# Nanobody edits against a MoaF-like domain-containing protein

Target, a MoaF-like domain-containing protein from Bacteroidota: MKNSLTGKTFLADLGAFKSELFFESENSLVFKIVDGGGPGEQGHTEKVQITISQVRPQVYMVAWKEATGATVTHIEDHENGILYSNATLPDGSFYPMKGTIRIL

Starting nanobody (numbered sequentially, not by an antibody scheme): QVQLVESGGGLVQAGGSLRLSCGASGTTSGILKMGWYRQASGKQRELVASILFTGYTNYADSVKGRFTISRDNAKNTVYLQMNSLKPEDTAVYYCKATKLRGDEYVDYWGQGTQVTVSS

All structures and binding outcomes here are in silico predictions, not measurements.

## L32->I and T54->Y

In the starting binder, the first reference, CDR1's L32 lay against target Y95 and M97, while CDR2's T54 had no lasting contact. The variant outperformed it in silico and became the reference. I32 added target A16, and Y54 reached target I33. Extra hydrophobic contact probably helped, though neither edit was tested alone.

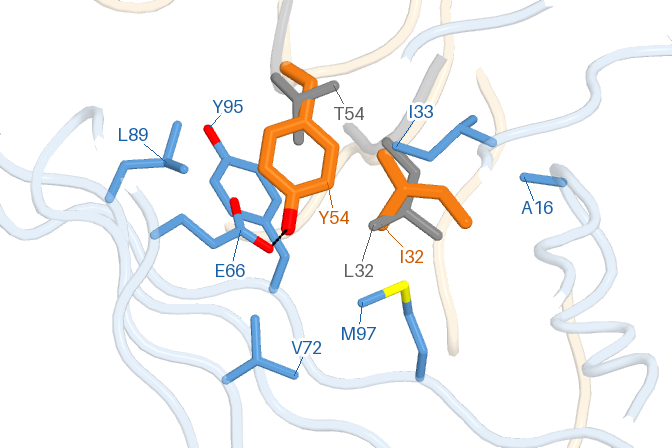
L32->I and T54->Y near target A16, I33, Y95 and M97, with old side chains gray, new ones orange and target residues blue. In every panel, a dashed line is a polar contact in that particular model; some don't hold up in repeat predictions, and the text doesn't count them.

## L100->Y and Y105->N

In CDR3, L100 rested on target P96, M97 and K98. Y105 hydrogen-bonded to the target backbone at L14 and K98 and touched L14, G15 and M97. This pair underperformed in silico. Y100 kept the same partners, but N105 held only the L14 bond, suggesting it was too short to replace tyrosine.

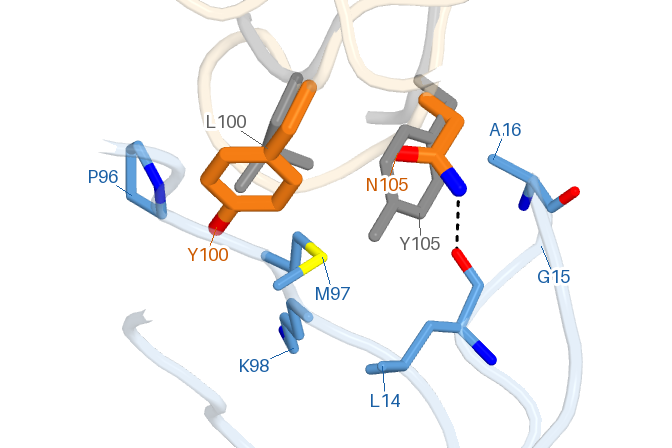
L100->Y and Y105->N beside target L14 and P96 to K98.

## L52->S and Y105->L

Binder L52 sat against target F17, and Y105 made its backbone hydrogen bonds. The variant underperformed badly in silico, with no reliable pose. Losing a hydrophobic contact and a hydrogen-bonding group together may explain that.

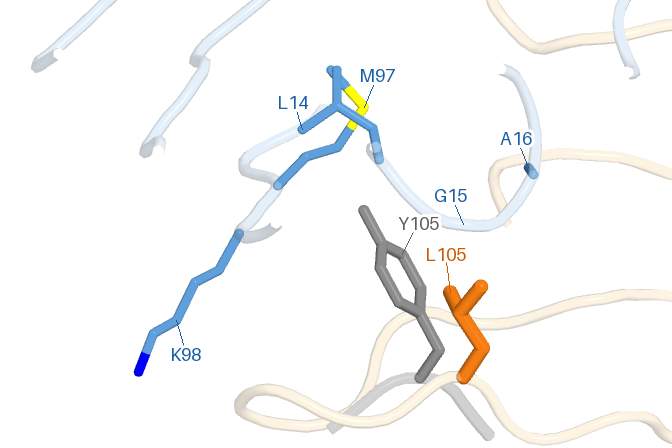
Y105->L near target L14, M97 and K98.

## I32->W and F53->M

Binder I32 touched target A16, Y95 and M97, while F53 covered A87, L89, Y95 and M97. In silico, the pair underperformed by a wide margin and could not be placed confidently. Tryptophan may have crowded this hydrophobic patch, or methionine filled it less well than a ring.

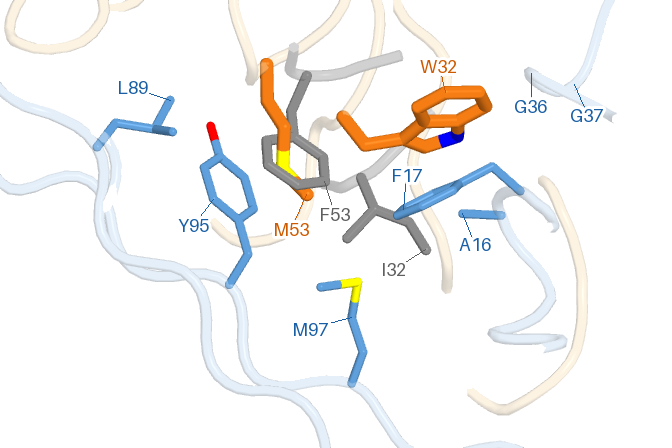
I32->W and F53->M near target A16, L89, Y95 and M97.

## L52->F

Alone, this edit enlarged the binder's leucine against target F17. It underperformed in silico. F52 touched both A16 and F17, but binder Y54 lost target I33, so the ring may have disturbed neighboring packing.

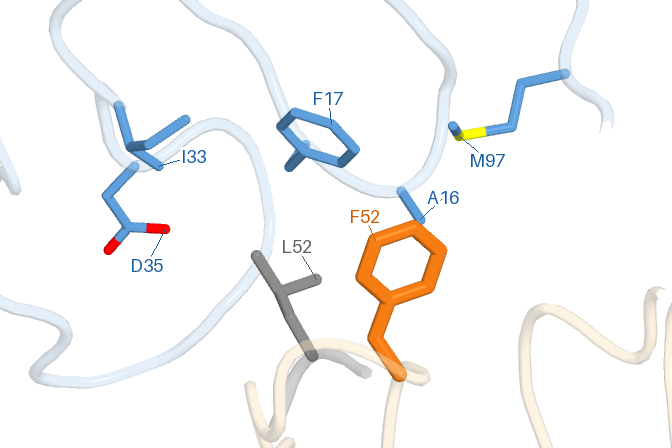
L52->F beside target A16, F17 and I33.

## L100->Y

Here only the binder's leucine on target P96, M97 and K98 changed. The variant underperformed the reference in silico. Tyrosine reached the same residues, but binder D103 stopped packing against K98, perhaps displaced by the bulkier neighbor.

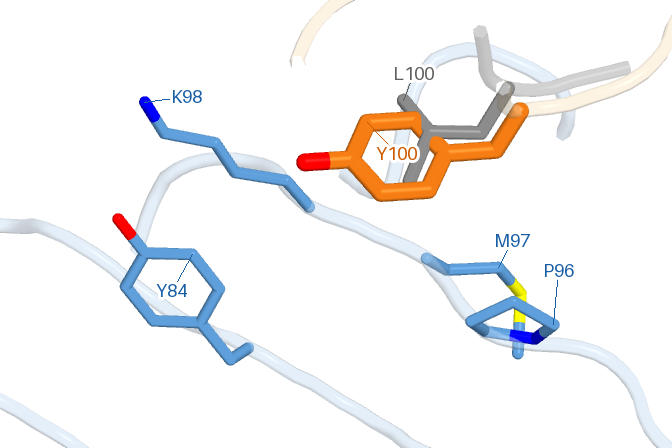
L100->Y against target P96, M97 and K98.

## Y105->F

This edit removed the hydroxyl from binder Y105, which bonded to the target backbone at L14 and K98. The result underperformed in silico. F105 lay against target L14, G15 and A16 without either bond, suggesting that the hydroxyl anchored CDR3.

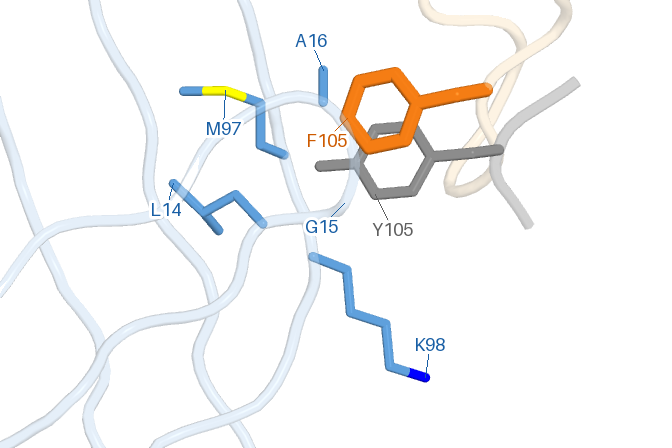
Y105->F near target L14, G15, A16 and K98.

## Y56->W

CDR2's Y56 contacted target I33 and H44. Tryptophan outperformed it in silico and was carried forward. W56 spanned target F17, I33, G36 and E41, while binder N58 gained contact with G37 and G38, including a hydrogen bond to G37's backbone. The broader ring apparently seated CDR2 against this glycine-rich loop, outweighing contacts lost by binder I32 and Y54.

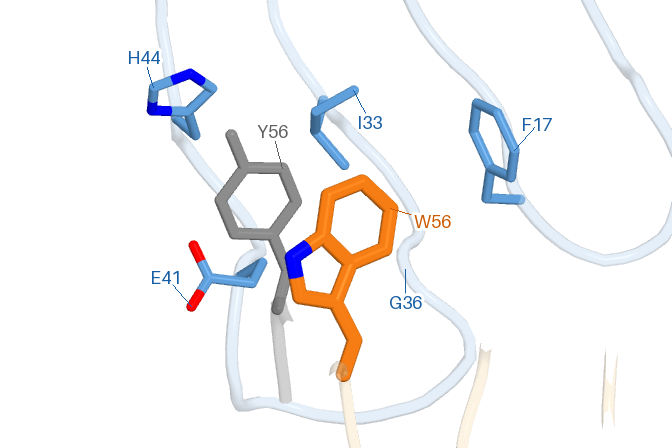
Y56->W among target F17, I33, G36, E41 and H44.

## L100->Y with W56 present

In the new reference, binder L100 still lay on target P96, M97 and K98. Tyrosine again underperformed in silico. It kept those partners, but D103 once more lost its packing on target K98, and N58 lost its hydrogen bond. The recurring D103 loss suggested a poor fit for the ring.

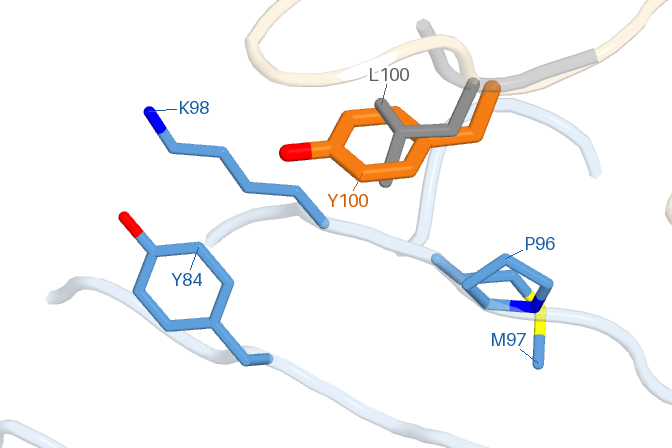
L100->Y near target Y84 and P96 to K98.

## I31->L and R101->D

Binder I31 only grazed target Y95, and R101 had no stable partner. Together the edits outperformed the reference in silico, and both were kept. Neither residue gained contacts, although binder Y54 now touched target E66. Loop shape or charge may have mattered, but the contacts gave no clear explanation.

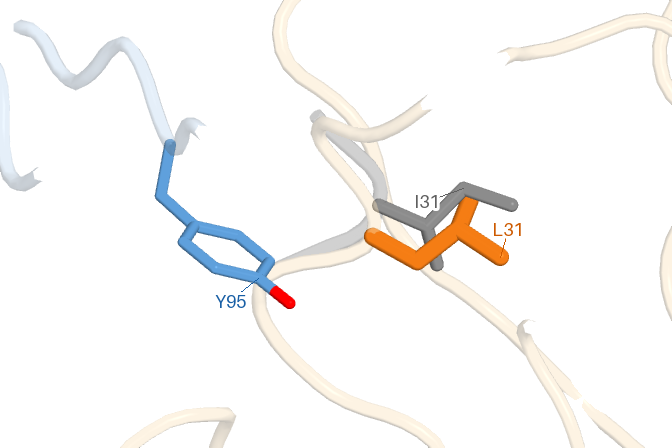
I31->L beside target Y95.

## L31->I and N58->V

Binder L31 brushed target Y95, while N58 lay against G37 and G38 and bonded to G37's backbone. This variant underperformed in silico. I31 still only brushed Y95, and V58 hardly met the loop. Valine's side chain cannot hydrogen-bond, but undoing the earlier edit at 31 could also have been responsible.

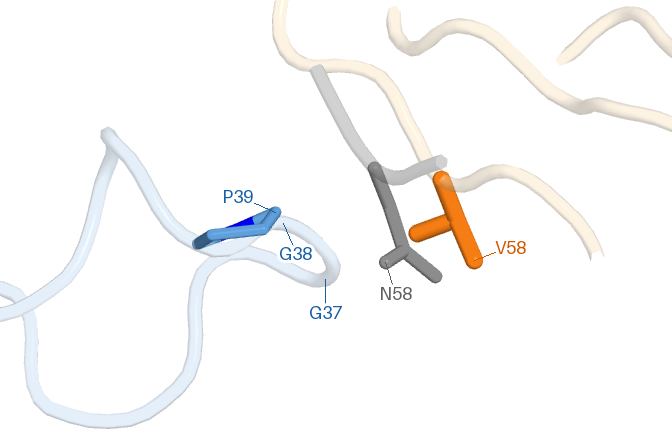
N58->V beside target G37, G38 and P39.

## K33->L and N58->K

Binder K33 skimmed target G37, where N58 made its hydrogen bond. The pair roughly matched the reference in silico and was not adopted. L33 grazed target A16, and K58 grazed G37. The N58 bond therefore seemed dispensable, unless L33 compensated.

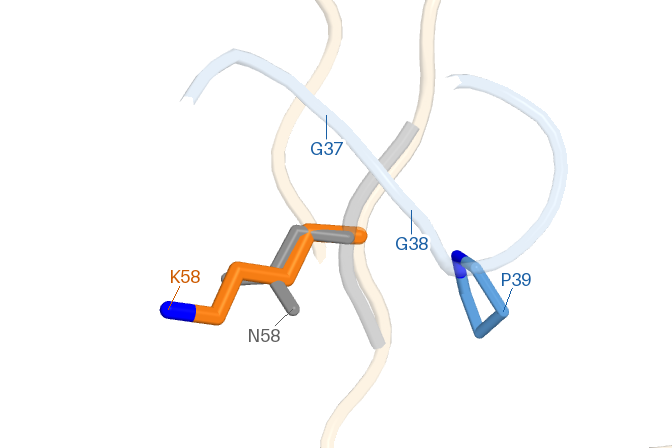
N58->K beside target G37, G38 and P39.

## D103->L and Y105->N

Binder D103 formed a salt bridge with target K98, whose backbone Y105 bonded along with L14's. Replacing both underperformed severely in silico. L103 touched target Y84, P96 and K98, and N105 kept only the L14 bond. The added hydrophobic contact apparently could not replace the polar links to K98.

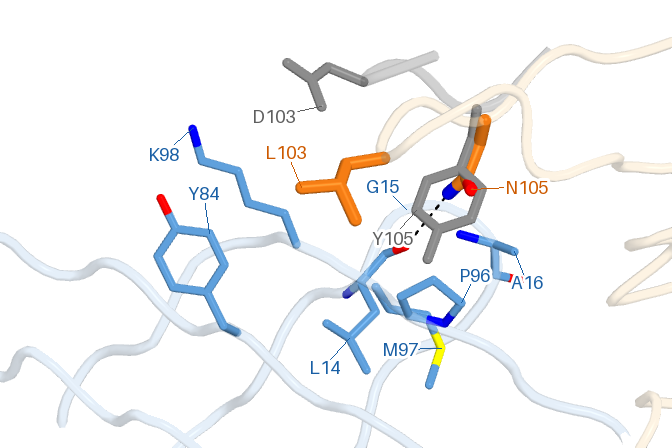
D103->L and Y105->N near target L14, Y84, P96 and K98, with the old binder overlaid on the new pose.

## L31->A and Y54->D

Binder L31 was marginal at target Y95, whereas Y54 now hydrogen-bonded to E66 and leaned on E66 and L89. The variant heavily underperformed in silico, and its pose moved. A31 stayed marginal, and D54 scarcely reached target I33. Losing the ring and placing a negative charge near E66 was the likelier cause, though it was not isolated.

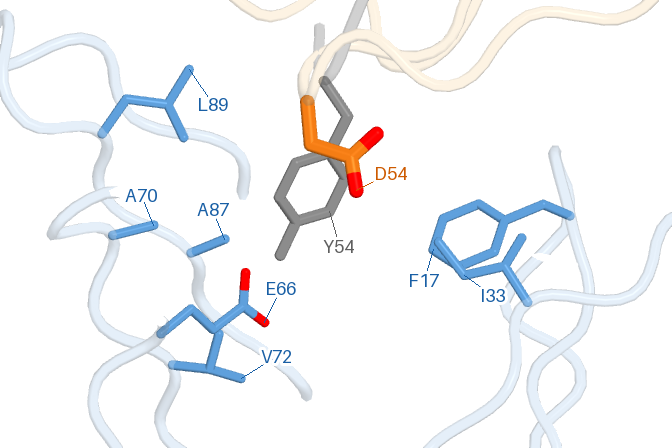
Y54->D near target I33, E66 and L89.

## G30->K and L100->V

Binder G30 shared a backbone-to-backbone hydrogen bond with target F94, and L100 covered P96 to K98. In silico this pair underperformed sharply, with a shifted pose. K30 lost the bond and only skimmed target F94 to P96, while V100 hardly reached P96 and M97. Glycine's flexibility and leucine's length may both have mattered.

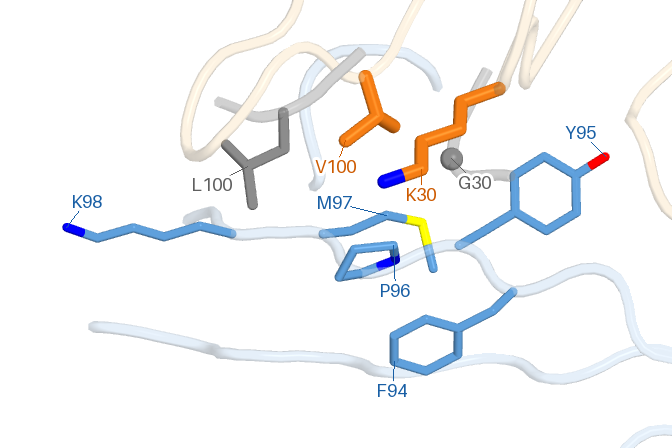
G30->K and L100->V along target F94 to K98.

## S29->Y and I32->V

Binder S29 touched target S93 and F94 and bonded to F94's backbone, while I32 rested on Y95. The variant ran about level in silico, leaving the reference unchanged. Y29 lay against target F94 and P96, and V32 against Y95 and M97. New packing may have offset the lost bond.

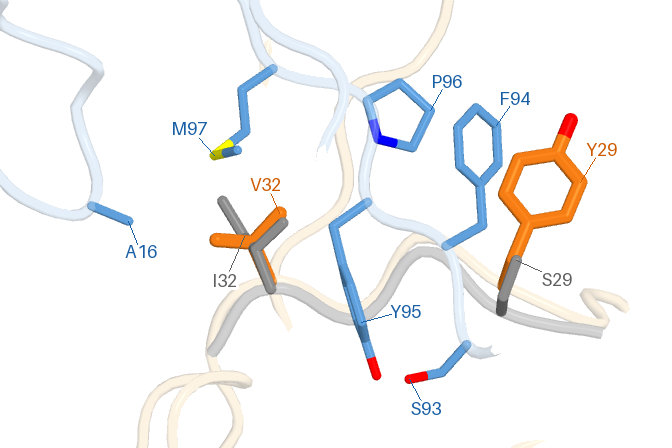
S29->Y and I32->V along target S93 to M97.

## S29->V and L100->D

Binder S29 and L100 held the same target strand, at S93 and F94 and at P96 to K98, respectively. These edits underperformed drastically in silico, yielding no trustworthy pose. Aspartate plausibly suited leucine's largely nonpolar site poorly, and valine also removed serine's hydroxyl.

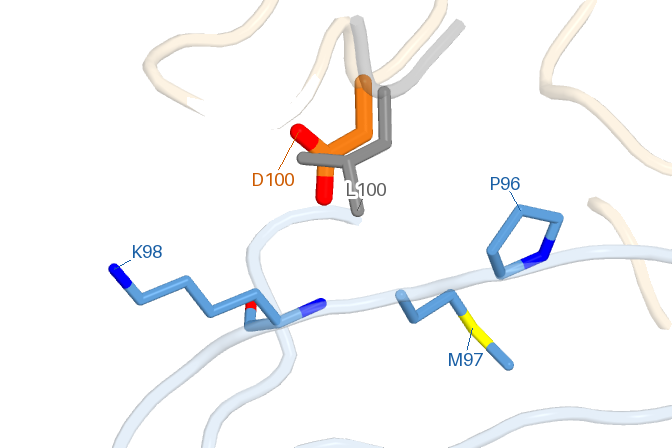
L100->D near target P96, M97 and K98, with the variant overlaid on the earlier pose.

## G30->N and W56->Y

Binder G30 paired with target F94's backbone, and W56 contacted F17, I33 and E41. The combination greatly underperformed in silico. N30 touched target P96 without the F94 bond, and Y56 met I33, D35 and G43 but missed F17. Tyrosine had already trailed tryptophan here, and losing glycine probably added to the cost.

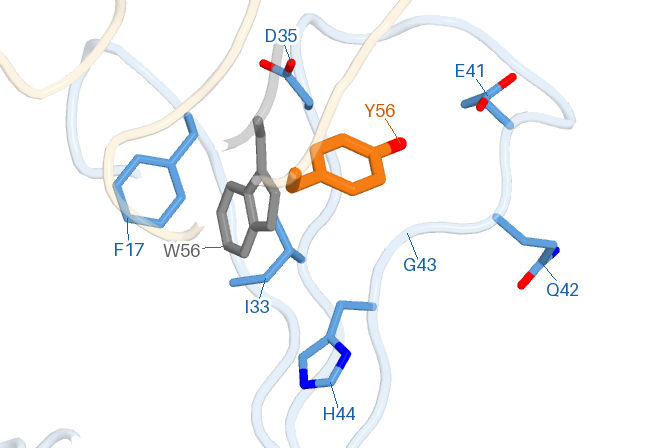
W56->Y among target F17, I33, D35, E41 and G43.

## The resulting design

The best design carried I31->L, L32->I, T54->Y, Y56->W and R101->D. It far outperformed the start in silico, with a confidently predicted interface.

Final sequence: QVQLVESGGGLVQAGGSLRLSCGASGTTSGLIKMGWYRQASGKQRELVASILFYGWTNYADSVKGRFTISRDNAKNTVYLQMNSLKPEDTAVYYCKATKLDGDEYVDYWGQGTQVTVSS

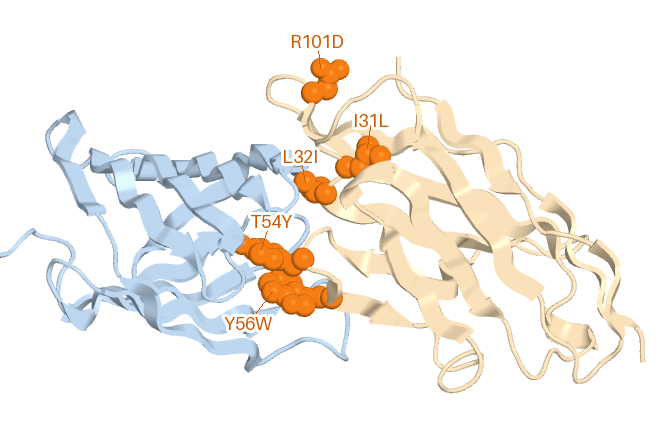
The final complex, with the target pale blue, the binder pale orange and side chains differing from the start as orange spheres.

## What this target wants

The predictions favored a hydrophobic center with polar anchors around it. Binder F53 covered target F17, A87, L89, Y95 and M97, flanked by medium aliphatic residues at 32 and 52. Tryptophan at 56 reached across target F17, I33 and E41, and tyrosine at 54 offered packing on L89 and a hydrogen bond to E66.

Along the target's S93 to K98 strand, they favored glycine at binder 30 for backbone pairing, leucine at 100, aspartate at 103 for the salt bridge, and tyrosine at 105 for its hydroxyl. Binder positions 29, 33 and 58 tolerated some paired changes.

Single edits argued against an aromatic ring at 52 or 100 and against removing the hydroxyl at 105. Paired edits, less conclusively, argued against replacing G30, F53 or D103, putting tryptophan at 32, shrinking 52 or 100, and placing an acid at 54 or 100.